Scientist: The target is a DUF2283 domain-containing protein from Nocardia, possibly just one domain of it: MNPDLIDYVTWDDQHNVAYLALRQNTAGPRYAARTLPVQDSTDNEVVAALDFGADGELIGIELLRADSQLSAALKAKARTASETE

The starting binder is a nanobody: EVQLVESGGGLVQPGGSLRLSCAASGFTGYSGFMSWVRQAPGKGLEWVADIQIYQSKTYYVDSVKGRFTISRDNAKKSLYLQMNSLRAEDTAVYYCARRSSQTERRGYYDHRGQGTLVTVSS

Folding the sequences together gives this model.
């Protein structure tokens, strides 16, 4: 059985942004060594960004149209971002 | 290493204007938001404005809408806050900050500068 490959999902509904964090061995946030934007060819708007670690592995995906890009299953996995704690 | 350095604070009369600048360096990836946050004397951090790195969409706390404008210059890797129609309640230390999209906690910033003081007083 394969463990969950998506470690966690964040969902900021005020900014309509989500992040898919892929499973990794280290705890805590990782800063991407390289980020590549993904443009929608129909309007040239950036709709996602791919984060890669220092070894070139994909570590996460930022979604910039989160309401339409998240499946129901991913929305269920996510938590809406809070203002403060 | 990531560095954020704010400048442009000072003393100004009510109704006046100031422009804050933030020099950003050391970032290797740039997804997420750049932000201005402020801390008035004896109070906690208050979010002021965000700009999304790729889409340049901007967001403001209600108390500054129409008076403050956040902007950035990709070539210089600089963030700005134009503050107009300043009021006494805008007195605070202003911080340039970065929020990665990876965090679930709003108001929690990965990086923050040391701040620049803005005092609005007659």
């Amino acid at each position: 059985m394969n463990p969950d490959l998506i470690d966690y999902v964040t969902w900021d509904d005020q900014h309509n942004v989500a992040y898919l964090a892929l499973r990794q061995n280290t705890a805590g946030p990782r800063y991407a060594a390289r980020t590549l934007p993904v443009q929608d060819s129909t309007d040239n708007e950036v709709v996602a960004a791919l984060d890669f670690g220092a070894d070139g592995e994909l570590i996460g995906i930022e979604l910039l149209r989160a309401d339409s890009q998240l499946s129901a299953a991913l929305k269920a996995k996510a938590r809406t971002a809070s203002e403060t704690e | 290493e990531v560095q954020l350095v704010e400048s442009g604070g000072g003393l100004v009369q009510p109704g006046g204007s100031l422009r804050l600048s933030c020099a950003a360096s050391g970032f290797t990836g740039y997804s997420g938001f750049m932000s201005w946050v402020r801390q008035a004397p004896g109070k906690g951090l208050e979010w002021v404005a965000d700009i999304q790195i790729y889409q340049s969409k901007t967001y403001y706390v209600d108390s500054v809408k129409g008076r403050f404008t956040i902007s950035r210059d990709n070539a210089k890797k600089s963030l700005y806050l134009q503050m107009n129609s300043l009021r006494a309640e805008d007195t605070a230390v202003y911080y340039c900050a970065r929020r990665s999209s990876q965090t679930e906690r709003r108001g929690y910033y990965d990086h923050r500068g040391q701040g620049t003081l803005v005092t609005v007083s007659s």

How does it sit on the target?

Colleague: All structures and binding changes here are computed predictions, not measurements. Numbering runs sequentially along each chain, without an antibody scheme, and residues are the binder's unless assigned to the target.

In CDR1, Phe33 rests against target His15 and Val17. In CDR2, Asp50 and Tyr59 also meet target His15, while Tyr54 lies across target Thr35, Pro37, Val46 and Ala49. In CDR3, the backbones of Ser101 and Gln102 hydrogen-bond to a target strand, and Arg99 and Arg106 form salt bridges with target Asp12.

Scientist: What does p.Phe33Pro do, replacing the ring against target His15 and Val17?

Colleague: Predicted affinity falls sharply, so Phe33 stays. The variant cannot be placed reliably on the target, which leaves its contacts unknown. Proline removes the aromatic surface and restricts the backbone, and either could be responsible.

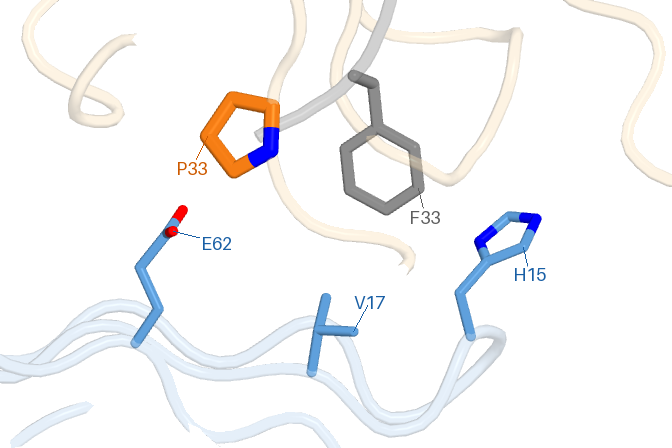
The p.Phe33Pro site, with the old side chain gray, the new one orange, and target His15, Val17 and Glu62 blue. In every panel, a dashed line is a polar contact in that particular model; only those that persist from model to model count as bonds in the text.

Scientist: Gln52 in CDR2 leans on target Leu64. What about p.Gln52Pro?

Colleague: Predicted binding is about the same, and the parent sequence stands. Proline has no consistent target contact, which suggests that glutamine's packing contributes little. Elsewhere, Gln55 gains a hydrogen bond to the backbone of target Leu64, while Gln102 loses its bond to target Tyr8.

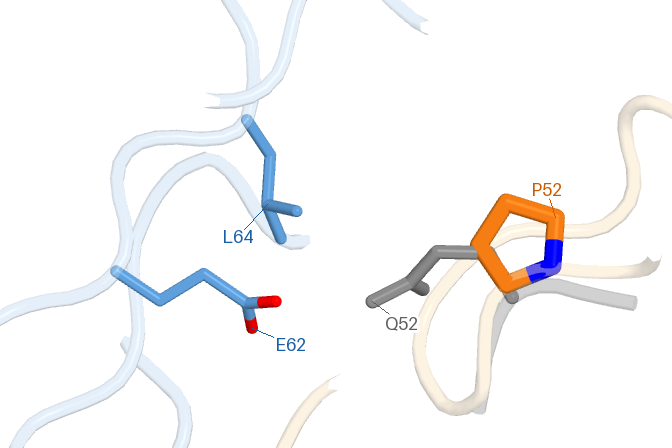
The p.Gln52Pro site beside target Glu62 and Leu64.

Scientist: In CDR3, Glu104 touches target Thr10. How does p.Glu104Ile fare?

Colleague: It is predicted to bind more tightly and becomes the parent sequence. Isoleucine still touches target Thr10 and also reaches target Asp12, Arg79, Thr80 and Ala81, while its backbone hydrogen-bonds to target Thr84. The broader packing probably helps, as may removing a negative charge near target Asp12.

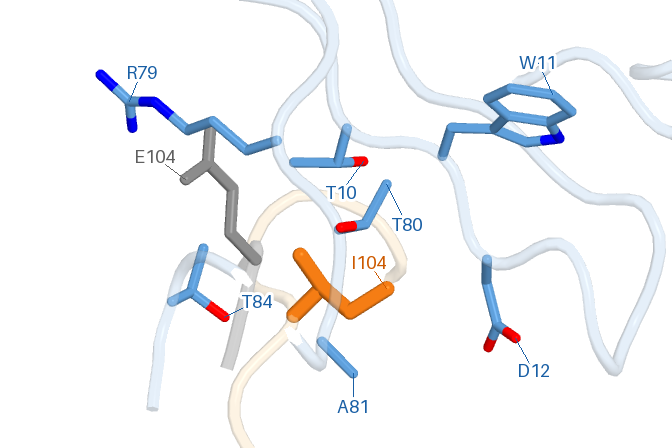
The p.Glu104Ile site among target Thr10, Trp11, Asp12, Arg79, Thr80, Ala81 and Thr84.

Scientist: Tyr59 lies against target His15 and hydrogen-bonds to its backbone. What happens with p.Tyr59Arg?

Colleague: Predicted affinity hardly moves, so tyrosine remains. Arginine packs against and hydrogen-bonds to target Gln14 and His15, apparently an even trade on this polar loop.

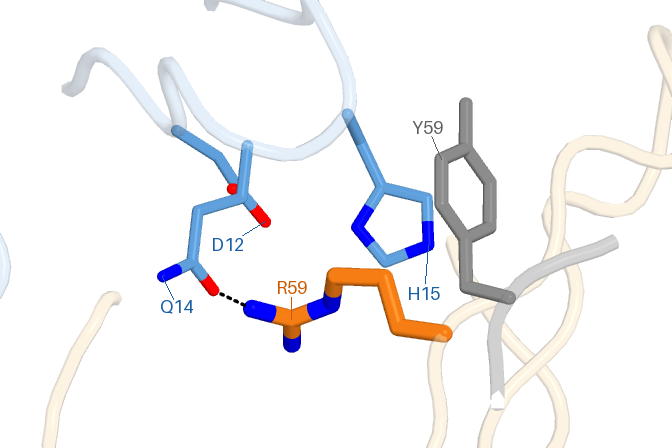
The p.Tyr59Arg site with target Asp12, Gln14 and His15.

Scientist: Ser101 sits against target Tyr19 and Glu62, hydrogen-bonding to that glutamate and, through its own backbone, to target Thr10. And p.Ser101Arg?

Colleague: That variant is predicted to bind more weakly and is set aside. Arginine keeps the contact with target Tyr19 and forms a salt bridge with target Asp51, but serine's hydrogen bonds go, and Gln102 shifts off target Tyr19 and Arg30. The long side chain probably crowds the site, at a cost the salt bridge cannot repay.

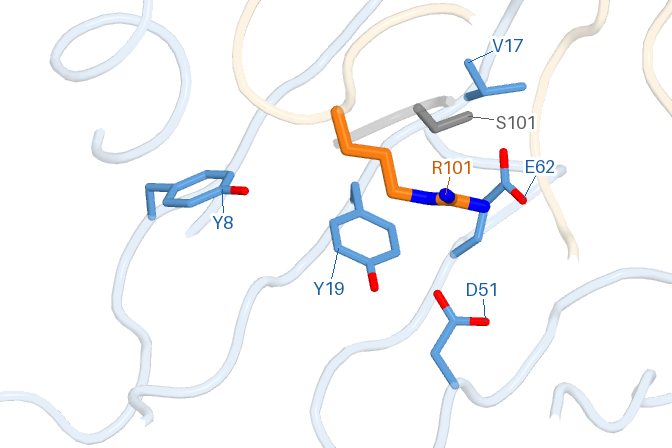
The p.Ser101Arg site with target Tyr8, Val17, Tyr19, Asp51 and Glu62.

Scientist: Ser31 in CDR1 also touches target Glu62. What does p.Ser31Gly give?

Colleague: There is no clear change in predicted binding, and serine stays. Glycine only grazes target Glu62, Tyr30 loses its backbone bond to target Thr35, and Tyr54 picks up target Leu64. The serine side chain seems dispensable in this parent sequence.

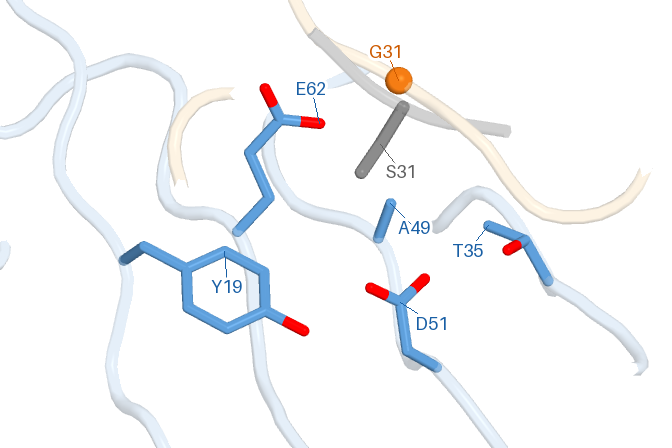
The p.Ser31Gly site with target Tyr19, Thr35, Ala49, Asp51 and Glu62.

Scientist: How about p.Gln52His, at the glutamine resting on target Leu64?

Colleague: Predicted affinity rises, and His52 joins Ile104 in the parent sequence. Histidine keeps that contact while packing against and hydrogen-bonding to target Glu62. Ser31 also gains a bond to that glutamate as Gly32 loses its own, and Asp110 gains one to target Tyr31. A ring that offers both a packing surface and a hydrogen-bond donor plausibly suits the neighboring leucine and carboxylate better than glutamine or proline does.

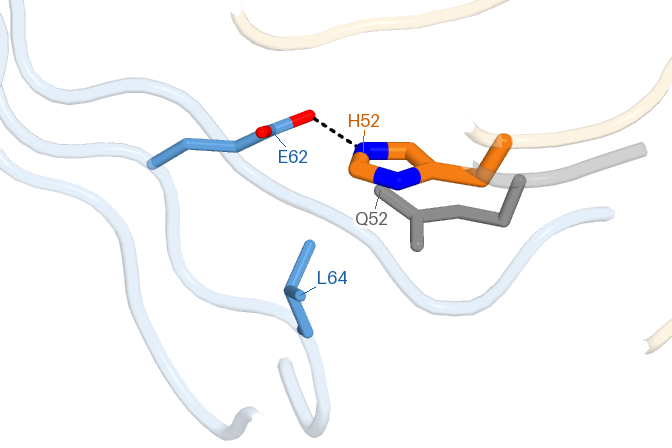
The p.Gln52His site beside target Glu62 and Leu64.

Scientist: Thr103 in CDR3 just brushes target Thr10 and Pro29. What comes of p.Thr103Tyr?

Colleague: Modelled binding is essentially unchanged, so the substitution is not kept. Tyrosine finds no lasting partner on the target, which probably explains why the extra bulk adds nothing.

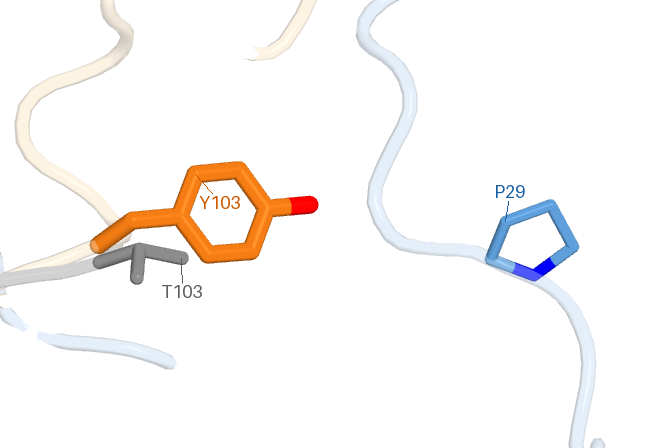
The p.Thr103Tyr site with target Pro29.

Scientist: Tyr30 in CDR1 hydrogen-bonds through its backbone to target Thr35. What about p.Tyr30Glu?

Colleague: Predicted affinity falls, and tyrosine is retained. The backbone bond survives, but nearby bonds rearrange: Ser31 switches from target Glu62 to target Asp51, and Gly32 regains its bond to that glutamate. These contacts do not clearly explain the loss, though added negative charge near an acidic patch may contribute.

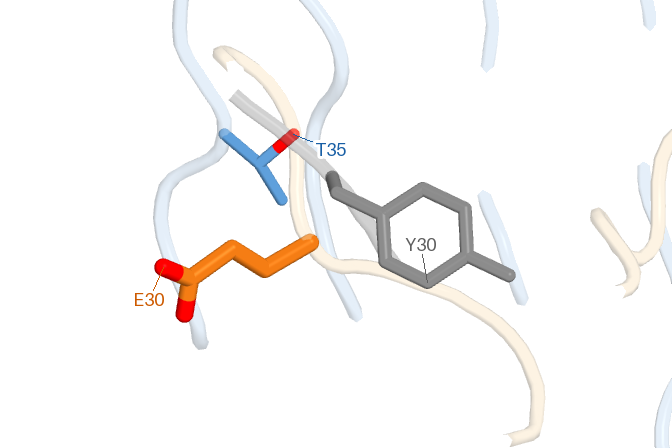
The p.Tyr30Glu site with target Thr35.

Scientist: In the parent sequence, Ser31 now hydrogen-bonds to target Glu62. How does p.Ser31Thr compare?

Colleague: The two are predicted to bind about equally, so serine stays. Threonine preserves the bond and packs against target Thr35, Ala49 and Glu62, while Asp110 and His111 lose touch with target Tyr31. There appears to be room for an extra methyl group, without net benefit.

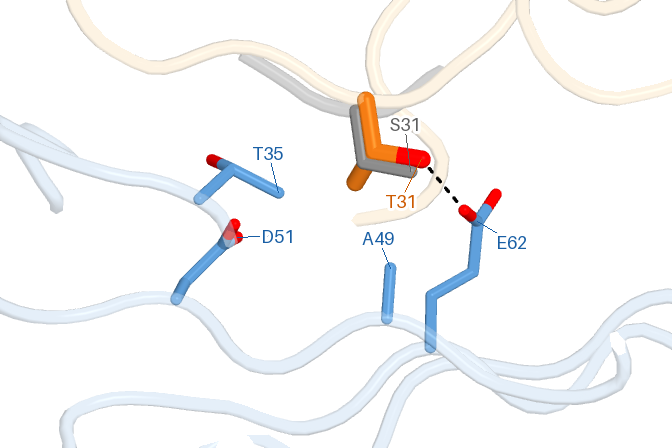
The p.Ser31Thr site with target Thr35, Ala49, Asp51 and Glu62.

Scientist: Arg98, at the base of CDR3, makes only glancing contact with target Tyr31. And p.Arg98Lys?

Colleague: Predicted affinity holds level, leaving the parent sequence as it is. Lysine makes no persistent target contact. It preserves the positive charge at a peripheral position, so presumably little is at stake.

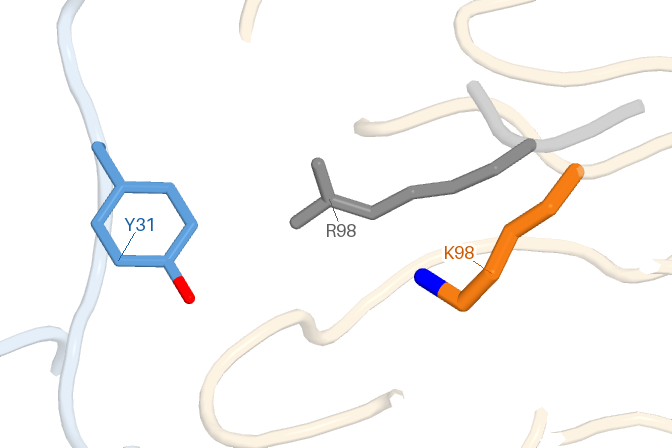
The p.Arg98Lys site with target Tyr31.

Scientist: What happens when p.Ser31Ile replaces the serine bonded to target Glu62?

Colleague: The variant is predicted to bind more weakly and is dropped. Isoleucine packs against target Tyr19, Asp51 and Glu62 without the hydrogen bond. Glycine is tolerated, albeit in an earlier parent sequence, so the missing hydroxyl is unlikely to be the whole cause. More probably, a bulky nonpolar group shields the carboxylates from water and offers them no polar partner.

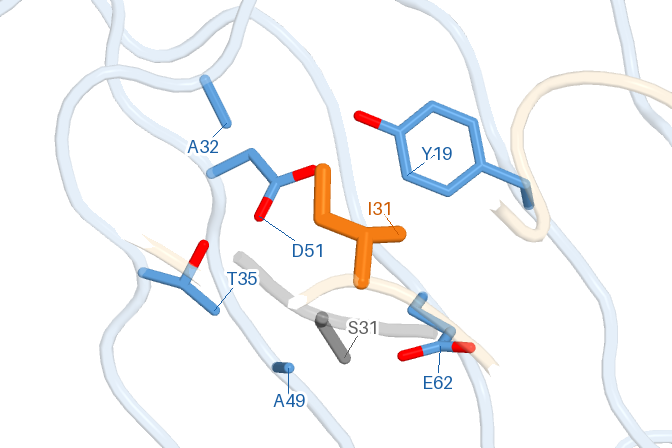
The p.Ser31Ile site with target Tyr19, Ala32, Thr35, Ala49, Asp51 and Glu62.

Scientist: And p.Ser101Val, where serine touches target Tyr19 and bonds to target Thr10 and Glu62?

Colleague: It makes little difference to predicted binding, and serine remains. Valine gives up those hydrogen bonds but nestles against target Val17, Ala18, Tyr19 and Glu62. Compact packing may compensate here in a way that the much longer arginine cannot.

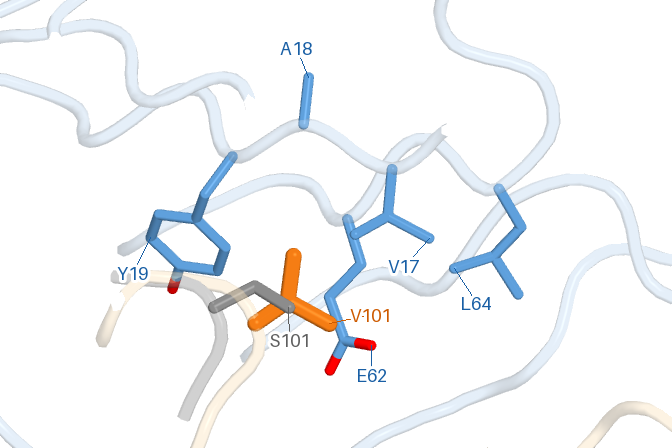
The p.Ser101Val site with target Val17, Ala18, Tyr19, Glu62 and Leu64.

Scientist: Asp110 in CDR3 touches and hydrogen-bonds to target Tyr31. What does p.Asp110Tyr do?

Colleague: Predicted affinity falls, so aspartate stays. Tyrosine merely skims target Pro29, Arg30 and Tyr31, and Ile104 loses its packing against target Thr10 and Arg79. Other variants lose the Asp110 bond at no predicted cost, so a wider disturbance of CDR3 is the likelier cause.

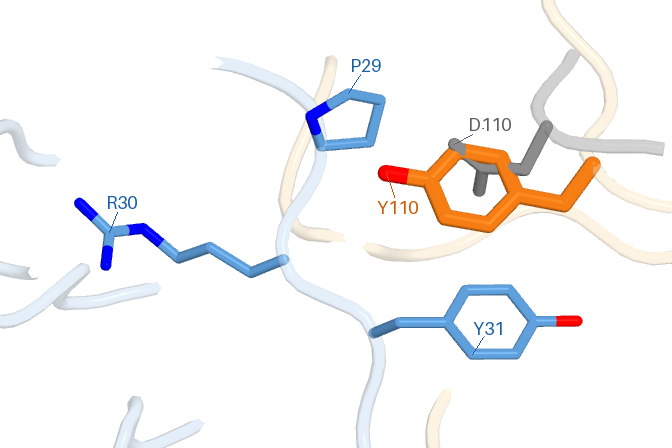
The p.Asp110Tyr site with target Pro29, Arg30 and Tyr31.

Scientist: Gly29 in CDR1 shares a backbone-to-backbone hydrogen bond with target Ala32. How does p.Gly29Ala fare?

Colleague: It is predicted to bind much like the parent sequence and is not carried forward. Alanine exchanges the bond for packing against target Ala32 and Arg34, and the effects may cancel.

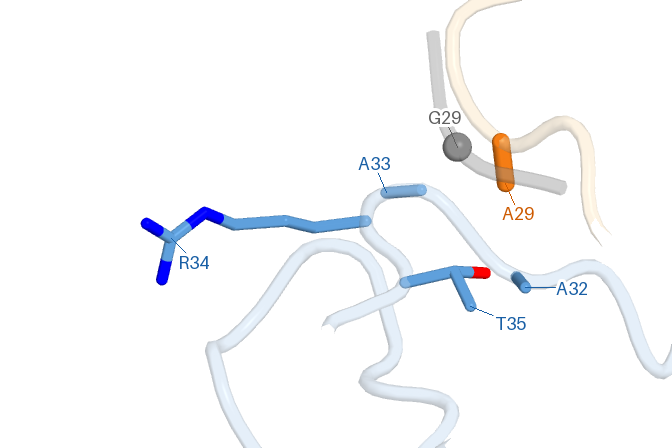
The p.Gly29Ala site with target Ala32, Ala33, Arg34 and Thr35.

Scientist: What about p.Thr103Ile, at the threonine that grazes target Thr10 and Pro29?

Colleague: Computed affinity stays about level, and threonine is kept. Like tyrosine, isoleucine makes no stable target contact. Its neighbors adjust, with Ile104 trading target Arg79 for target Trp11, but this side chain seems to matter little.

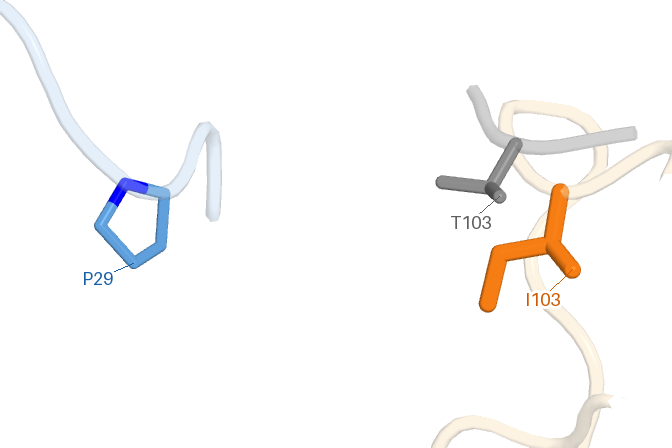
The p.Thr103Ile site with target Pro29.

Scientist: Arg99 forms a salt bridge with target Asp12. What follows from p.Arg99Gln?

Colleague: The nanobody is predicted to bind more weakly, so Arg99 stays. The shorter, neutral glutamine holds no regular contact with the target, and Ile104 also loses touch with target Asp12. The missing charge pair is the likely reason, and a new hydrogen bond from Arg106 to target Gln14 apparently cannot replace it.

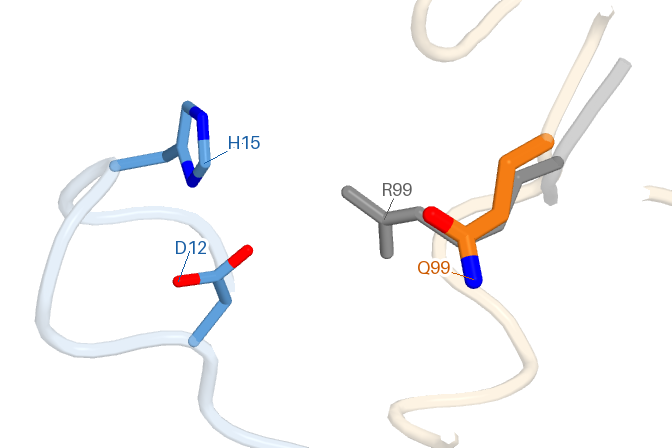
The p.Arg99Gln site with target Asp12 and His15.

Scientist: His111 in CDR3 rests against target Tyr31. What does p.His111Ile give?

Colleague: Predicted affinity rises, and the substitution enters the parent sequence. Yet isoleucine has no sustained target contact, and Asp110 stops packing against target Tyr31. The contacts do not explain the gain, and an effect on the shape of CDR3 is only a guess.

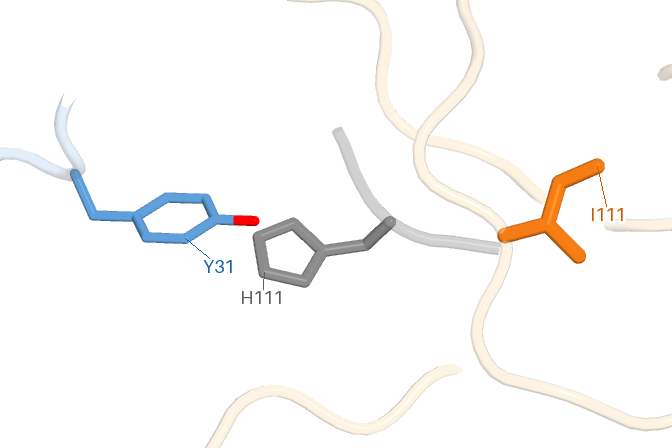
The p.His111Ile site with target Tyr31.

Scientist: Which design comes out best overall?

Colleague: The one combining p.Glu104Ile, p.Gln52His and p.His111Ile: EVQLVESGGGLVQPGGSLRLSCAASGFTGYSGFMSWVRQAPGKGLEWVADIHIYQSKTYYVDSVKGRFTISRDNAKKSLYLQMNSLRAEDTAVYYCARRSSQTIRRGYYDIRGQGTLVTVSS

It is predicted to bind far more tightly than the starting design, with moderate confidence in the modelled interface.

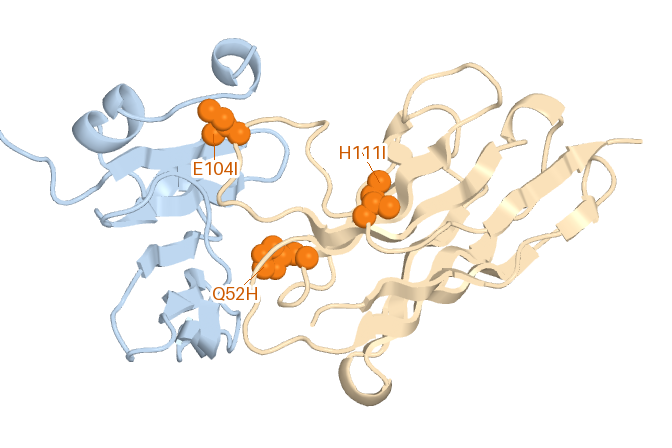
The whole final complex, with the target pale blue, the binder pale orange and the side chains that differ from the start as orange spheres.

Scientist: What does this target want from a binder?

Colleague: The predictions favor a positive Arg99 opposite target Asp12, a hydrogen-bonding His52 against target Glu62 and Leu64, and a nonpolar Ile104 beside target Arg79 and Thr84. They also favor keeping aromatic Phe33 on target His15 and Val17, though proline is the only comparison. Asp50, Tyr54 and Tyr59 fill out the interface, along with backbone bonds from Tyr30, Ser101 and Gln102 to the target's strands. Isoleucine is preferred to histidine at binder position 111, for unclear reasons.

Near target Glu62, small side chains fare best: serine, glycine or threonine at binder position 31, and serine or valine at 101. The predictions argue against isoleucine at 31, arginine at 101, glutamate at 30, tyrosine at 110, glutamine at 99 and especially proline at 33.